# Reshaping a minibinder against a MerR family regulator

The binder covered a partly hydrophobic surface of helices and loops on a MerR family transcriptional regulator from Chitinophaga, possibly one domain of the full protein.

Target sequence: MKMNNVQRNHMPNSYKVTAHTIKELADLYGVSRAIIKTWLKPFEVEIGPRQGYYYTVAQITIIYSKIGPPPM

Starting binder, 94 residues: EEEEDFEDLSEEEILRLLRELAPYLRRQIRRTSDPAMREGARKLLAIALKLIRGDLEAVSIEDLERIKEEAKREGFPRYVIMASQLMAFAKKLR

Computed backbone of the complex, before any changes:
């Protein structure tokens, strides 16, 4: 079964947890950058500030735990 | 950059975000094999469309609270977030 719509606290093993910019996250989730920012806002203290334009591997791990991994 | 809460968003910005959420929800409806996920997306989309149309009196905060609770039970974190967002947008647009 392909990992379509794996929002149910399911971490698909096909994802490497890598650093990402906001634009890359938006592309992965299929939404605008503005939408990604609104989804991350409730968790911004826990996620912490970006390193330049990207979130580190550690920050991306937190993001996926809070909003679920992106669809394949 | 804004403070990242919804009190700083203009009505134009809220409507833009709603119009960007709608296609995401439509894709969820079309592509998911999970009936609970599909139904949650349908409910959120219906509310988003009411807000886009300006049909503010047809938007029920009680319905959004039920959608949010169901999303928590089902493990749909993006739907939990979106239900809260739609509640905040509805209050701001009124």
């Amino acid at each position: 079964m392909k990992m379509n719509n794996v929002q149910r606290n399911h971490m698909p093993n096909s994802y490497k947890v890598t650093a990402h910019t906001i634009k890359e996250l938006a592309d992965l989730y299929g939404v605008s950058r503005a939408i990604i920012k609104t989804w991350l806002k409730p968790f911004e203290v826990e996620i912490g500030p970006r390193q330049g334009y990207y979130y580190t591997v550690a920050q991306i791990t937190i993001i996926y735990s809070k909003i679920g991994p992106p669809p394949m | 950059e804004e403070e990242e809460d919804f009190e700083d968003l203009s009505e134009e910005e809220i409507l833009r975000l709603l119009r960007e959420l709608a296609p995401y929800l439509r894709r969820q409806i079309r592509r998911t094999s999970d009936p609970a996920m599909r139904e949650g997306a349908r409910k959120l989309l219906a509310i988003a469309l009411k807000l886009i149309r300006g049909d503010l009196e047809a938007v029920s905060i009680e319905d959004l609270e039920r959608i949010k609770e169901e999303a928590k039970r089902e493990g749909f974190p993006r739907y939990v977030i979106m239900a809260s967002q739609l509640m905040a947008f509805a209050k701001k647009l009124r």

That surface ran from the target's Y29 to F43 and took in I67 to P69 and part of the N-terminal stretch. The binder met it mainly with helices 1, 2 and 5. All structures and binding effects here were computed, and none was measured.

## 1. R78G

R78, in binder helix 5, lay against the target's Q7, Y29, W39 and I67 and hydrogen-bonded to the backbone of I67, G68 and P69. The predicted verdict on R78G was a large loss. No reliable binding arrangement emerged, probably because glycine left this site empty and made the helix more flexible.

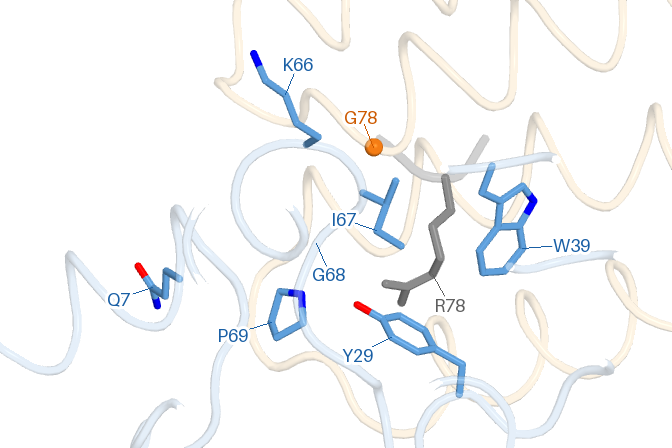
R78G near target Y29, W39 and I67, with the old side chain gray, the new one orange and target residues blue. The close-ups each come from a single predicted structure, whose polar contacts are dashed; some don't hold up in repeat predictions, and the text doesn't count them.

## 2. D5L

D5, in binder helix 1, only grazed the target's K41. After D5L, the binder was predicted to bind tighter, and this became the best design so far. Leucine rested on target P42, whose nonpolar ring probably suited it better than a charged group.

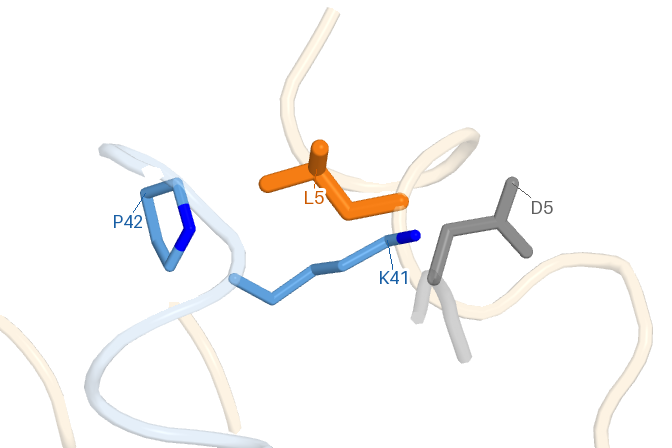
D5L beside target K41 and P42.

## 3. E20L/E74S/Y79F/Q85L

The binder's E20 hydrogen-bonded to target S32 and touched I35, while its Q85 hydrogen-bonded to target T38. E74 and Y79 had no stable contacts in this design. The variant showed reduced predicted binding and was dropped. The leucines kept touching the target without those bonds, the binder shifted, and its L17 left target I35. Lost hydrogen bonds may have mattered, but no change was isolated.

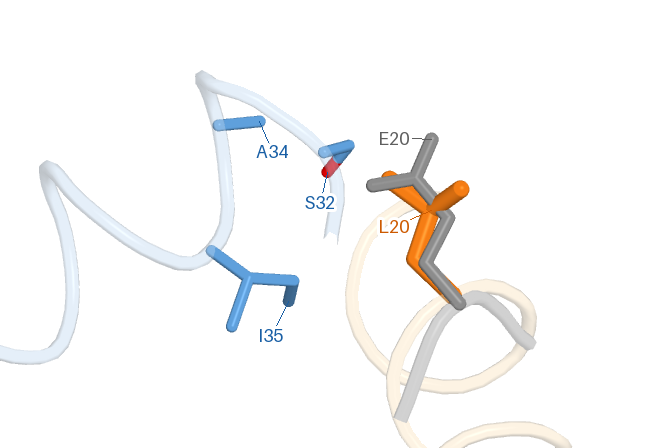
E20L beside target S32, A34 and I35.

## 4. E20Y

Here only E20, the helix 2 partner of target S32 and I35, changed. The computed verdict was a large loss. Tyrosine touched target S32, A34 and I35 but made no hydrogen bond, suggesting that extra bulk could not replace glutamate's well-placed carboxylate.

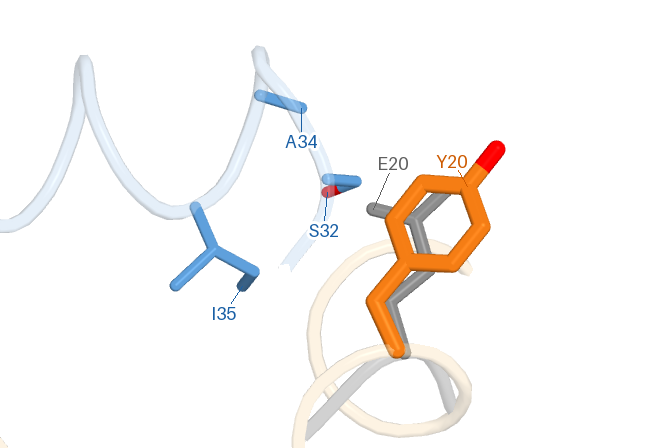
E20Y beside target S32, A34 and I35.

## 5. E20P/D34L/M37Q/R78E

Besides E20 and R78, this variant changed the binder's D34, which brushed target N5, and M37, which lay on target N4. Afterwards, the binder was expected to bind far more loosely. It had no dependable placement. Proline could have distorted helix 2, and glutamate at 78 would have faced backbone carbonyls with no hydrogen to donate.

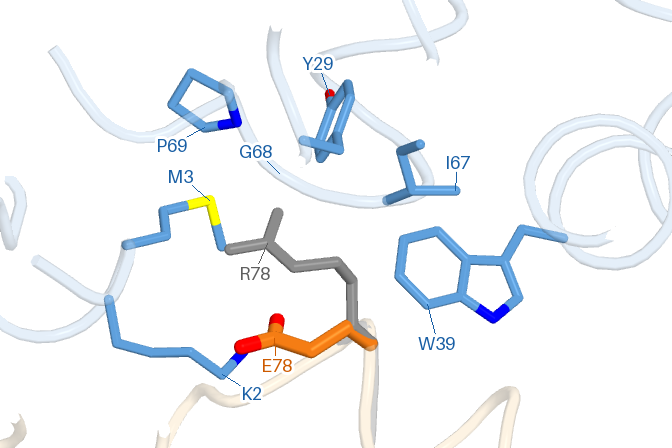
R78E, laid onto the earlier design's pose, near target Y29, W39 and I67.

## 6. F6Y/E57G

The binder's F6 rested on target T38, while E57, in a loop, had no lasting contact. The variant showed improved predicted binding, and both changes were kept. Tyrosine preserved the packing and added a hydrogen bond to T38's backbone, and binder L5 gained target K41. The hydroxyl was the likelier cause, though E57G was not tested separately.

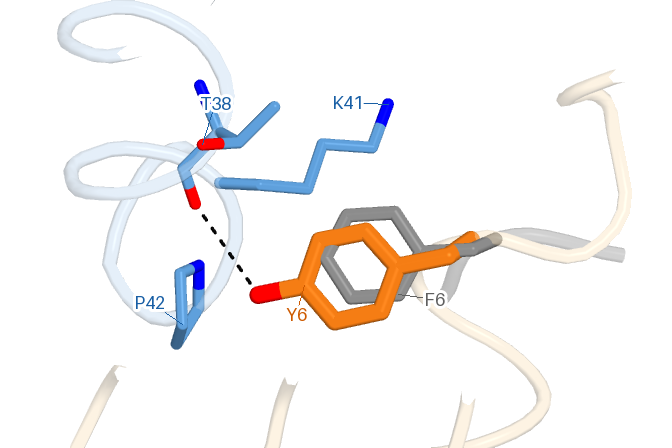
F6Y beside target T38, K41 and P42.

## 7. I29V/I81V/Q85I/K92L

In binder helix 5, I81 touched target W39, F43 and I67, and Q85 hydrogen-bonded to target T38. The binder's I29 and K92 had no regular partners. The predicted verdict was a gain, and all four changes were carried forward.

V81 kept W39 and F43, while I85 settled against T38 and W39. Binder L5 lost target K41, and L17 lost T38. More nonpolar cover for W39 may have outweighed the lost bonds, although the credit belongs to the whole set.

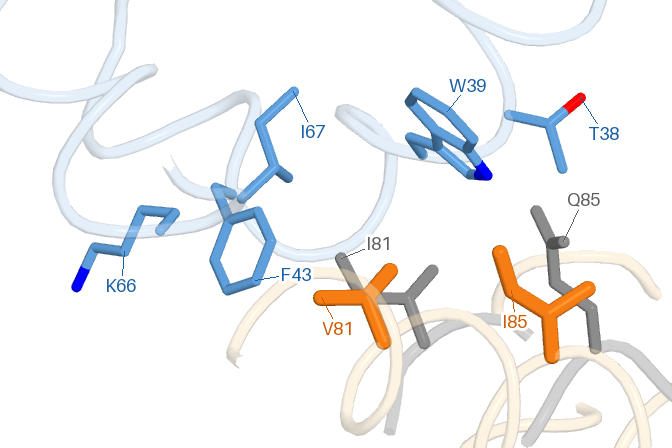
I81V/Q85I near target T38, W39 and F43.

## 8. L21M/Y24I/R27N/P77F

In binder helix 2, L21 touched target I35 and W39, Y24 touched V31 and W39, and R27 bonded to G30's backbone. The binder's P77 met target I67. After these changes, it was predicted to bind far more loosely. Positions 21 and 24 both lost W39, N27 lost the bond, and L17 left I35. F77 added target G68, which apparently did not make up for the thinner packing along helix 2.

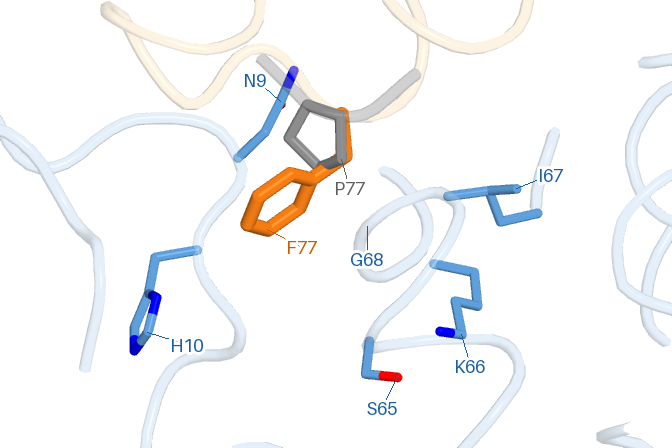
P77F near target K66, I67 and G68, with the two designs superimposed.

## 9. L5Y/L9Y/E39R/V80A

Of these binder residues, only L5 had a consistent partner, target P42. The variant showed about the same predicted binding and was not kept. Y5 held P42, Y6 also reached it, and Y9 met target K41, while R78 lost its bond to target G68. Additional contacts at this edge brought no net benefit.

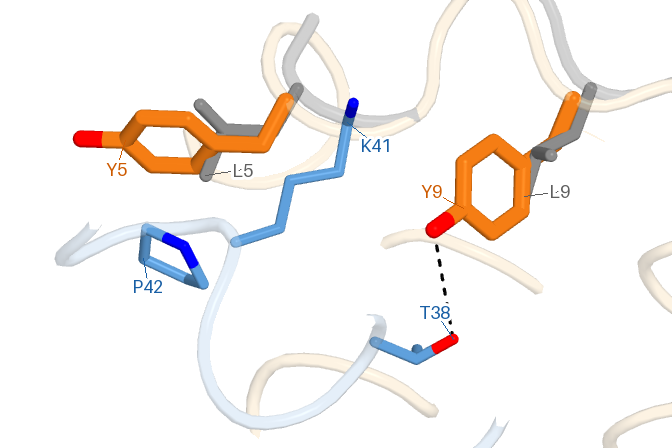
L5Y/L9Y near target T38, K41 and P42.

## 10. Y6A/L17V

The binder's Y6 bonded to target T38 and lay against T38 and K41, while L17 covered A34 and I35. The modelled verdict was a large loss. A6 lost its hold, and V17 only skimmed I35 and T38. Both side chains were probably too short, though their effects could not be separated.

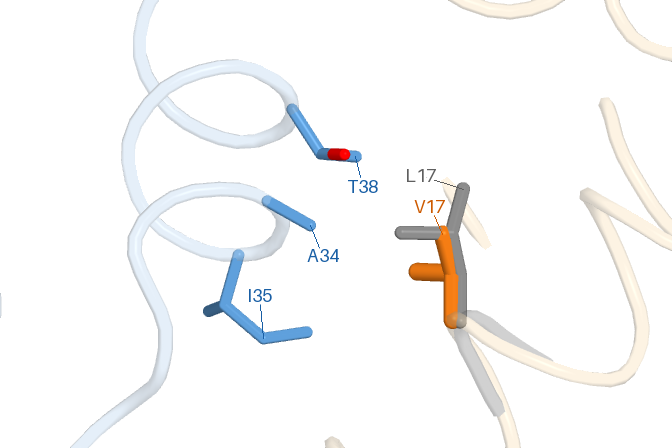
L17V near target A34, I35 and T38.

## 11. L5I/E20Y/P77W/V81K

The binder's L5 touched target P42, E20 met S32 and I35, P77 met I67, and V81 met W39 and F43. After these changes, it was expected to bind far more loosely. It sat differently, with none of the new residues in stable contact. E20Y had already fared badly alone, and lysine was probably a poor match for the aromatic patch.

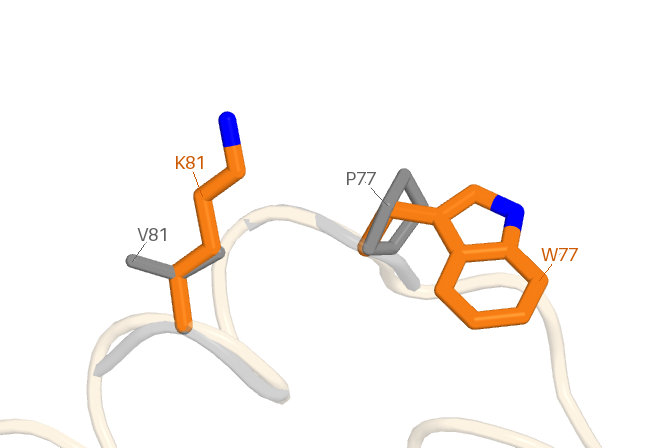
V81K/P77W with the two designs superimposed and no target residue close enough to draw.

## 12. L17K

The binder's L17 lay on target A34 and I35. The L17K variant showed greatly reduced predicted binding. The binder adopted another position, with lysine making no lasting contact, probably because burying a charge on that nonpolar spot was costly.

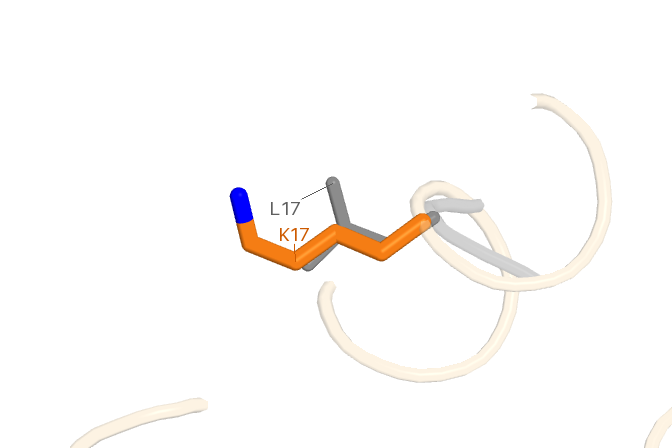
L17K with the two designs superimposed and no target residue close enough to draw.

## 13. L5E/Y6I/M82L/I85Q

The binder's L5 touched target P42, Y6 held T38 and K41, M82 touched W39, and I85 met T38 and W39. The predicted verdict was a large loss. E5 left P42 and I6 lacked the backbone bond, while L82 kept W39. Q85 hydrogen-bonded to T38 and W39, and binder E3 formed a salt bridge with target R50. These polar contacts apparently could not replace what positions 5, 6 and 85 had supplied.

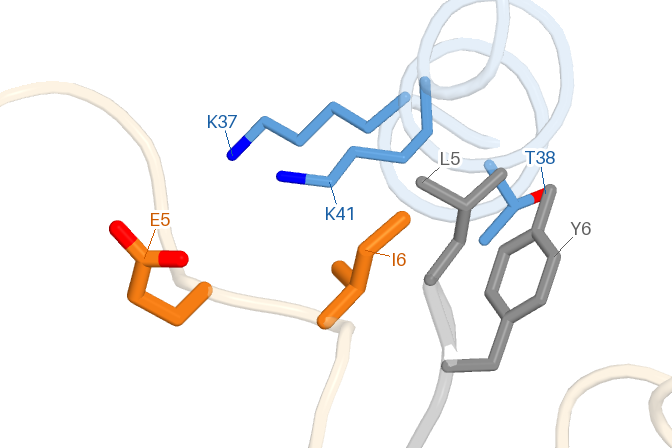
Y6I/L5E near target K37, T38 and K41, with the two designs superimposed.

## 14. Y6H/E20D/P77I/F89M

The binder's Y6 and E20 bonded to target T38 and S32 respectively, P77 touched I67, and F89 grazed T38. After these changes, it was predicted to bind far more loosely. No trustworthy complex emerged, so the contacts could not reveal which change mattered.

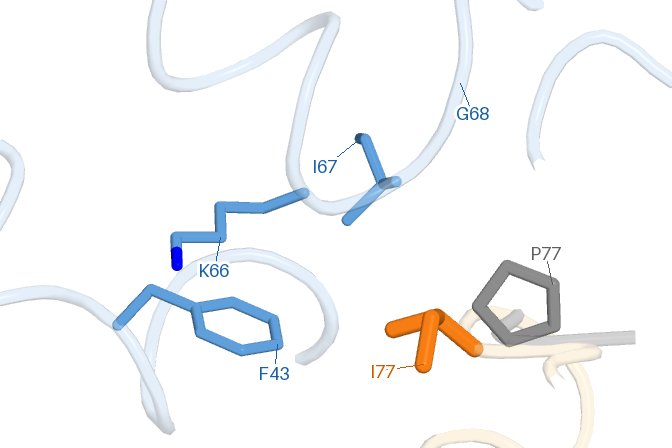
P77I near target F43, K66, I67 and G68.

## 15. E3A/L21S/P23Q/K72E

Among these binder residues, only L21 consistently met the target, at I35 and W39. The variant showed essentially unchanged predicted binding and was set aside. S21 merely brushed I35, suggesting that leucine's packing was dispensable, unless the other changes compensated.

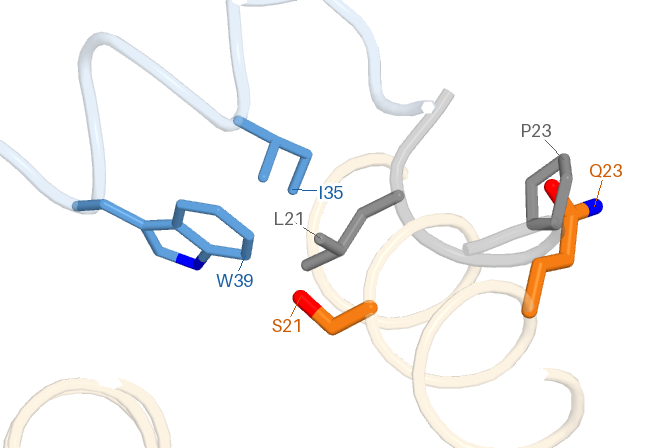
L21S/P23Q with target I35 and W39.

## 16. R27H

The binder's R27 hydrogen-bonded to the backbone of target G30. The computed verdict on R27H was neutral, and arginine stayed. Histidine made no persistent contact, so this peripheral bond probably contributed little.

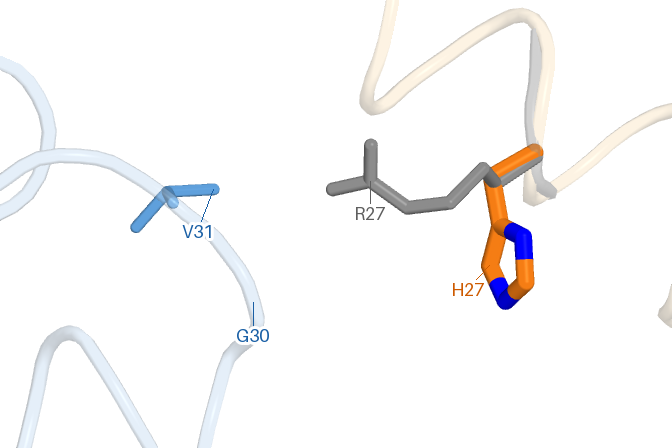
R27H near target G30 and V31.

## 17. E1S/L45A/A46E/L49E

These residues, at the binder's N terminus and in helix 3, had no regular target contacts. After the changes, it was expected to bind about as before, and they were not kept. The replacements formed none either, which likely explained the tolerance.

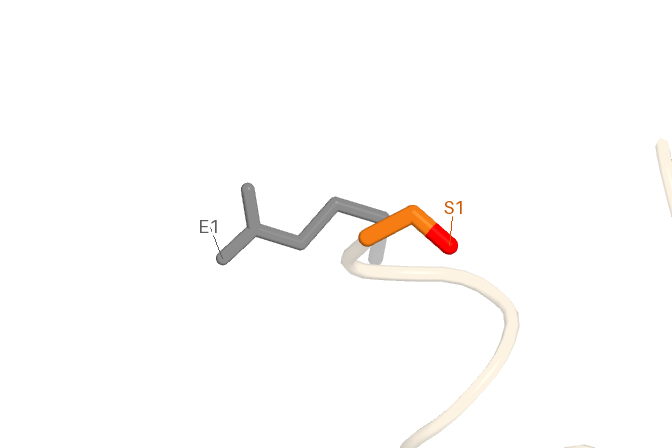
E1S, with no target residue close enough to draw.

## 18. R78L

The binder's R78 still lay against target Y29, W39 and I67 and bonded to the backbone from I67 to P69. The R78L variant showed roughly unchanged predicted binding, and arginine was retained. Leucine kept W39 and I67 without any of those bonds. Given the earlier glycine result, filling this site seemed to matter more than hydrogen bonding.

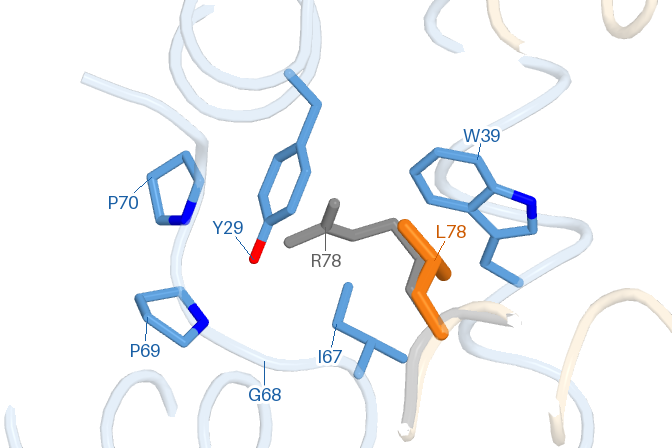
R78L near target Y29, W39 and I67 to P70.

## 19. Y6F/L17V/E20D/R78H

The binder's Y6 held target T38 and K41, L17 covered A34 and I35, E20 bonded to S32, and R78 spanned Y29, W39 and I67 to P69. The predicted verdict was a large loss. The binder shifted: F6 lacked the backbone bond, V17 touched only T38, and H78 only I67. D20 still bonded to S32, so the other losses were the more visible suspects.

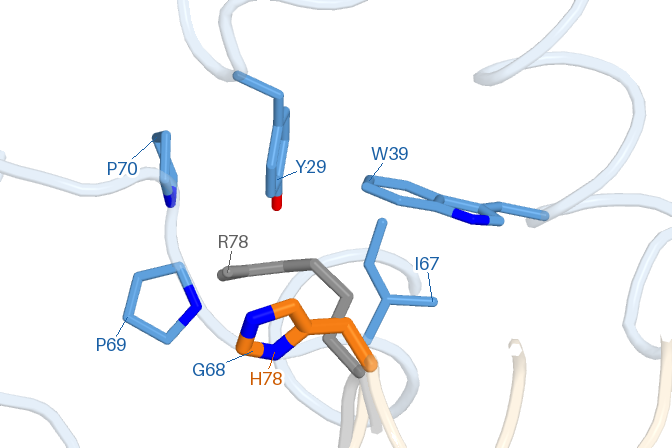
R78H near target Y29, W39 and I67 to P70.

## The best design and what the target wants

The best design was variant 7, carrying D5L/F6Y/I29V/E57G/I81V/Q85I/K92L. It was predicted to bind far better than the start, with a confidently modelled interface.

Final binder: EEEELYEDLSEEEILRLLRELAPYLRRQVRRTSDPAMREGARKLLAIALKLIRGDLGAVSIEDLERIKEEAKREGFPRYVVMASILMAFAKLLR

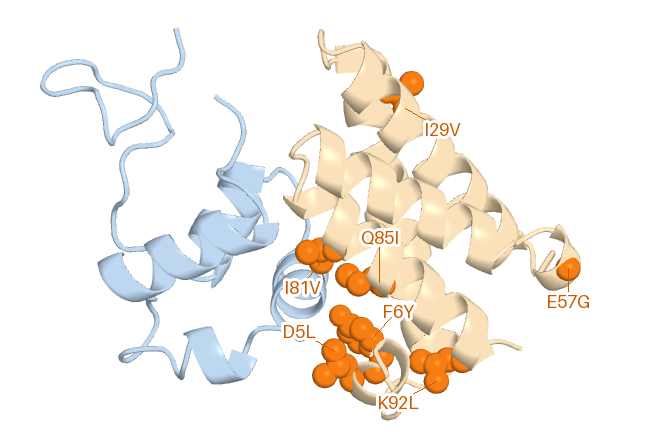
The final complex, with the target pale blue, the binder pale orange and side chains that differ from the start as orange spheres.

The predictions favored nonpolar cover of the target's helical face. That meant leucine at binder position 17 for target A34 and I35, and arginine or leucine at 78 for W39 and I67. Binder Y24, P77, V81, M82 and I85 completed this cover, though none was tested alone. Position 5 favored a nonpolar side chain on target P42.

Among polar contacts, the predictions favored glutamate at 20 for target S32 and, less certainly, tyrosine at 6 for T38's backbone. Positions 21 and 27 appeared tolerant. The clearest things to avoid were lysine at 17, tyrosine at 20 and glycine at 78. Shortening L17 or putting a charge at 81 also looked unfavorable, but only alongside other changes.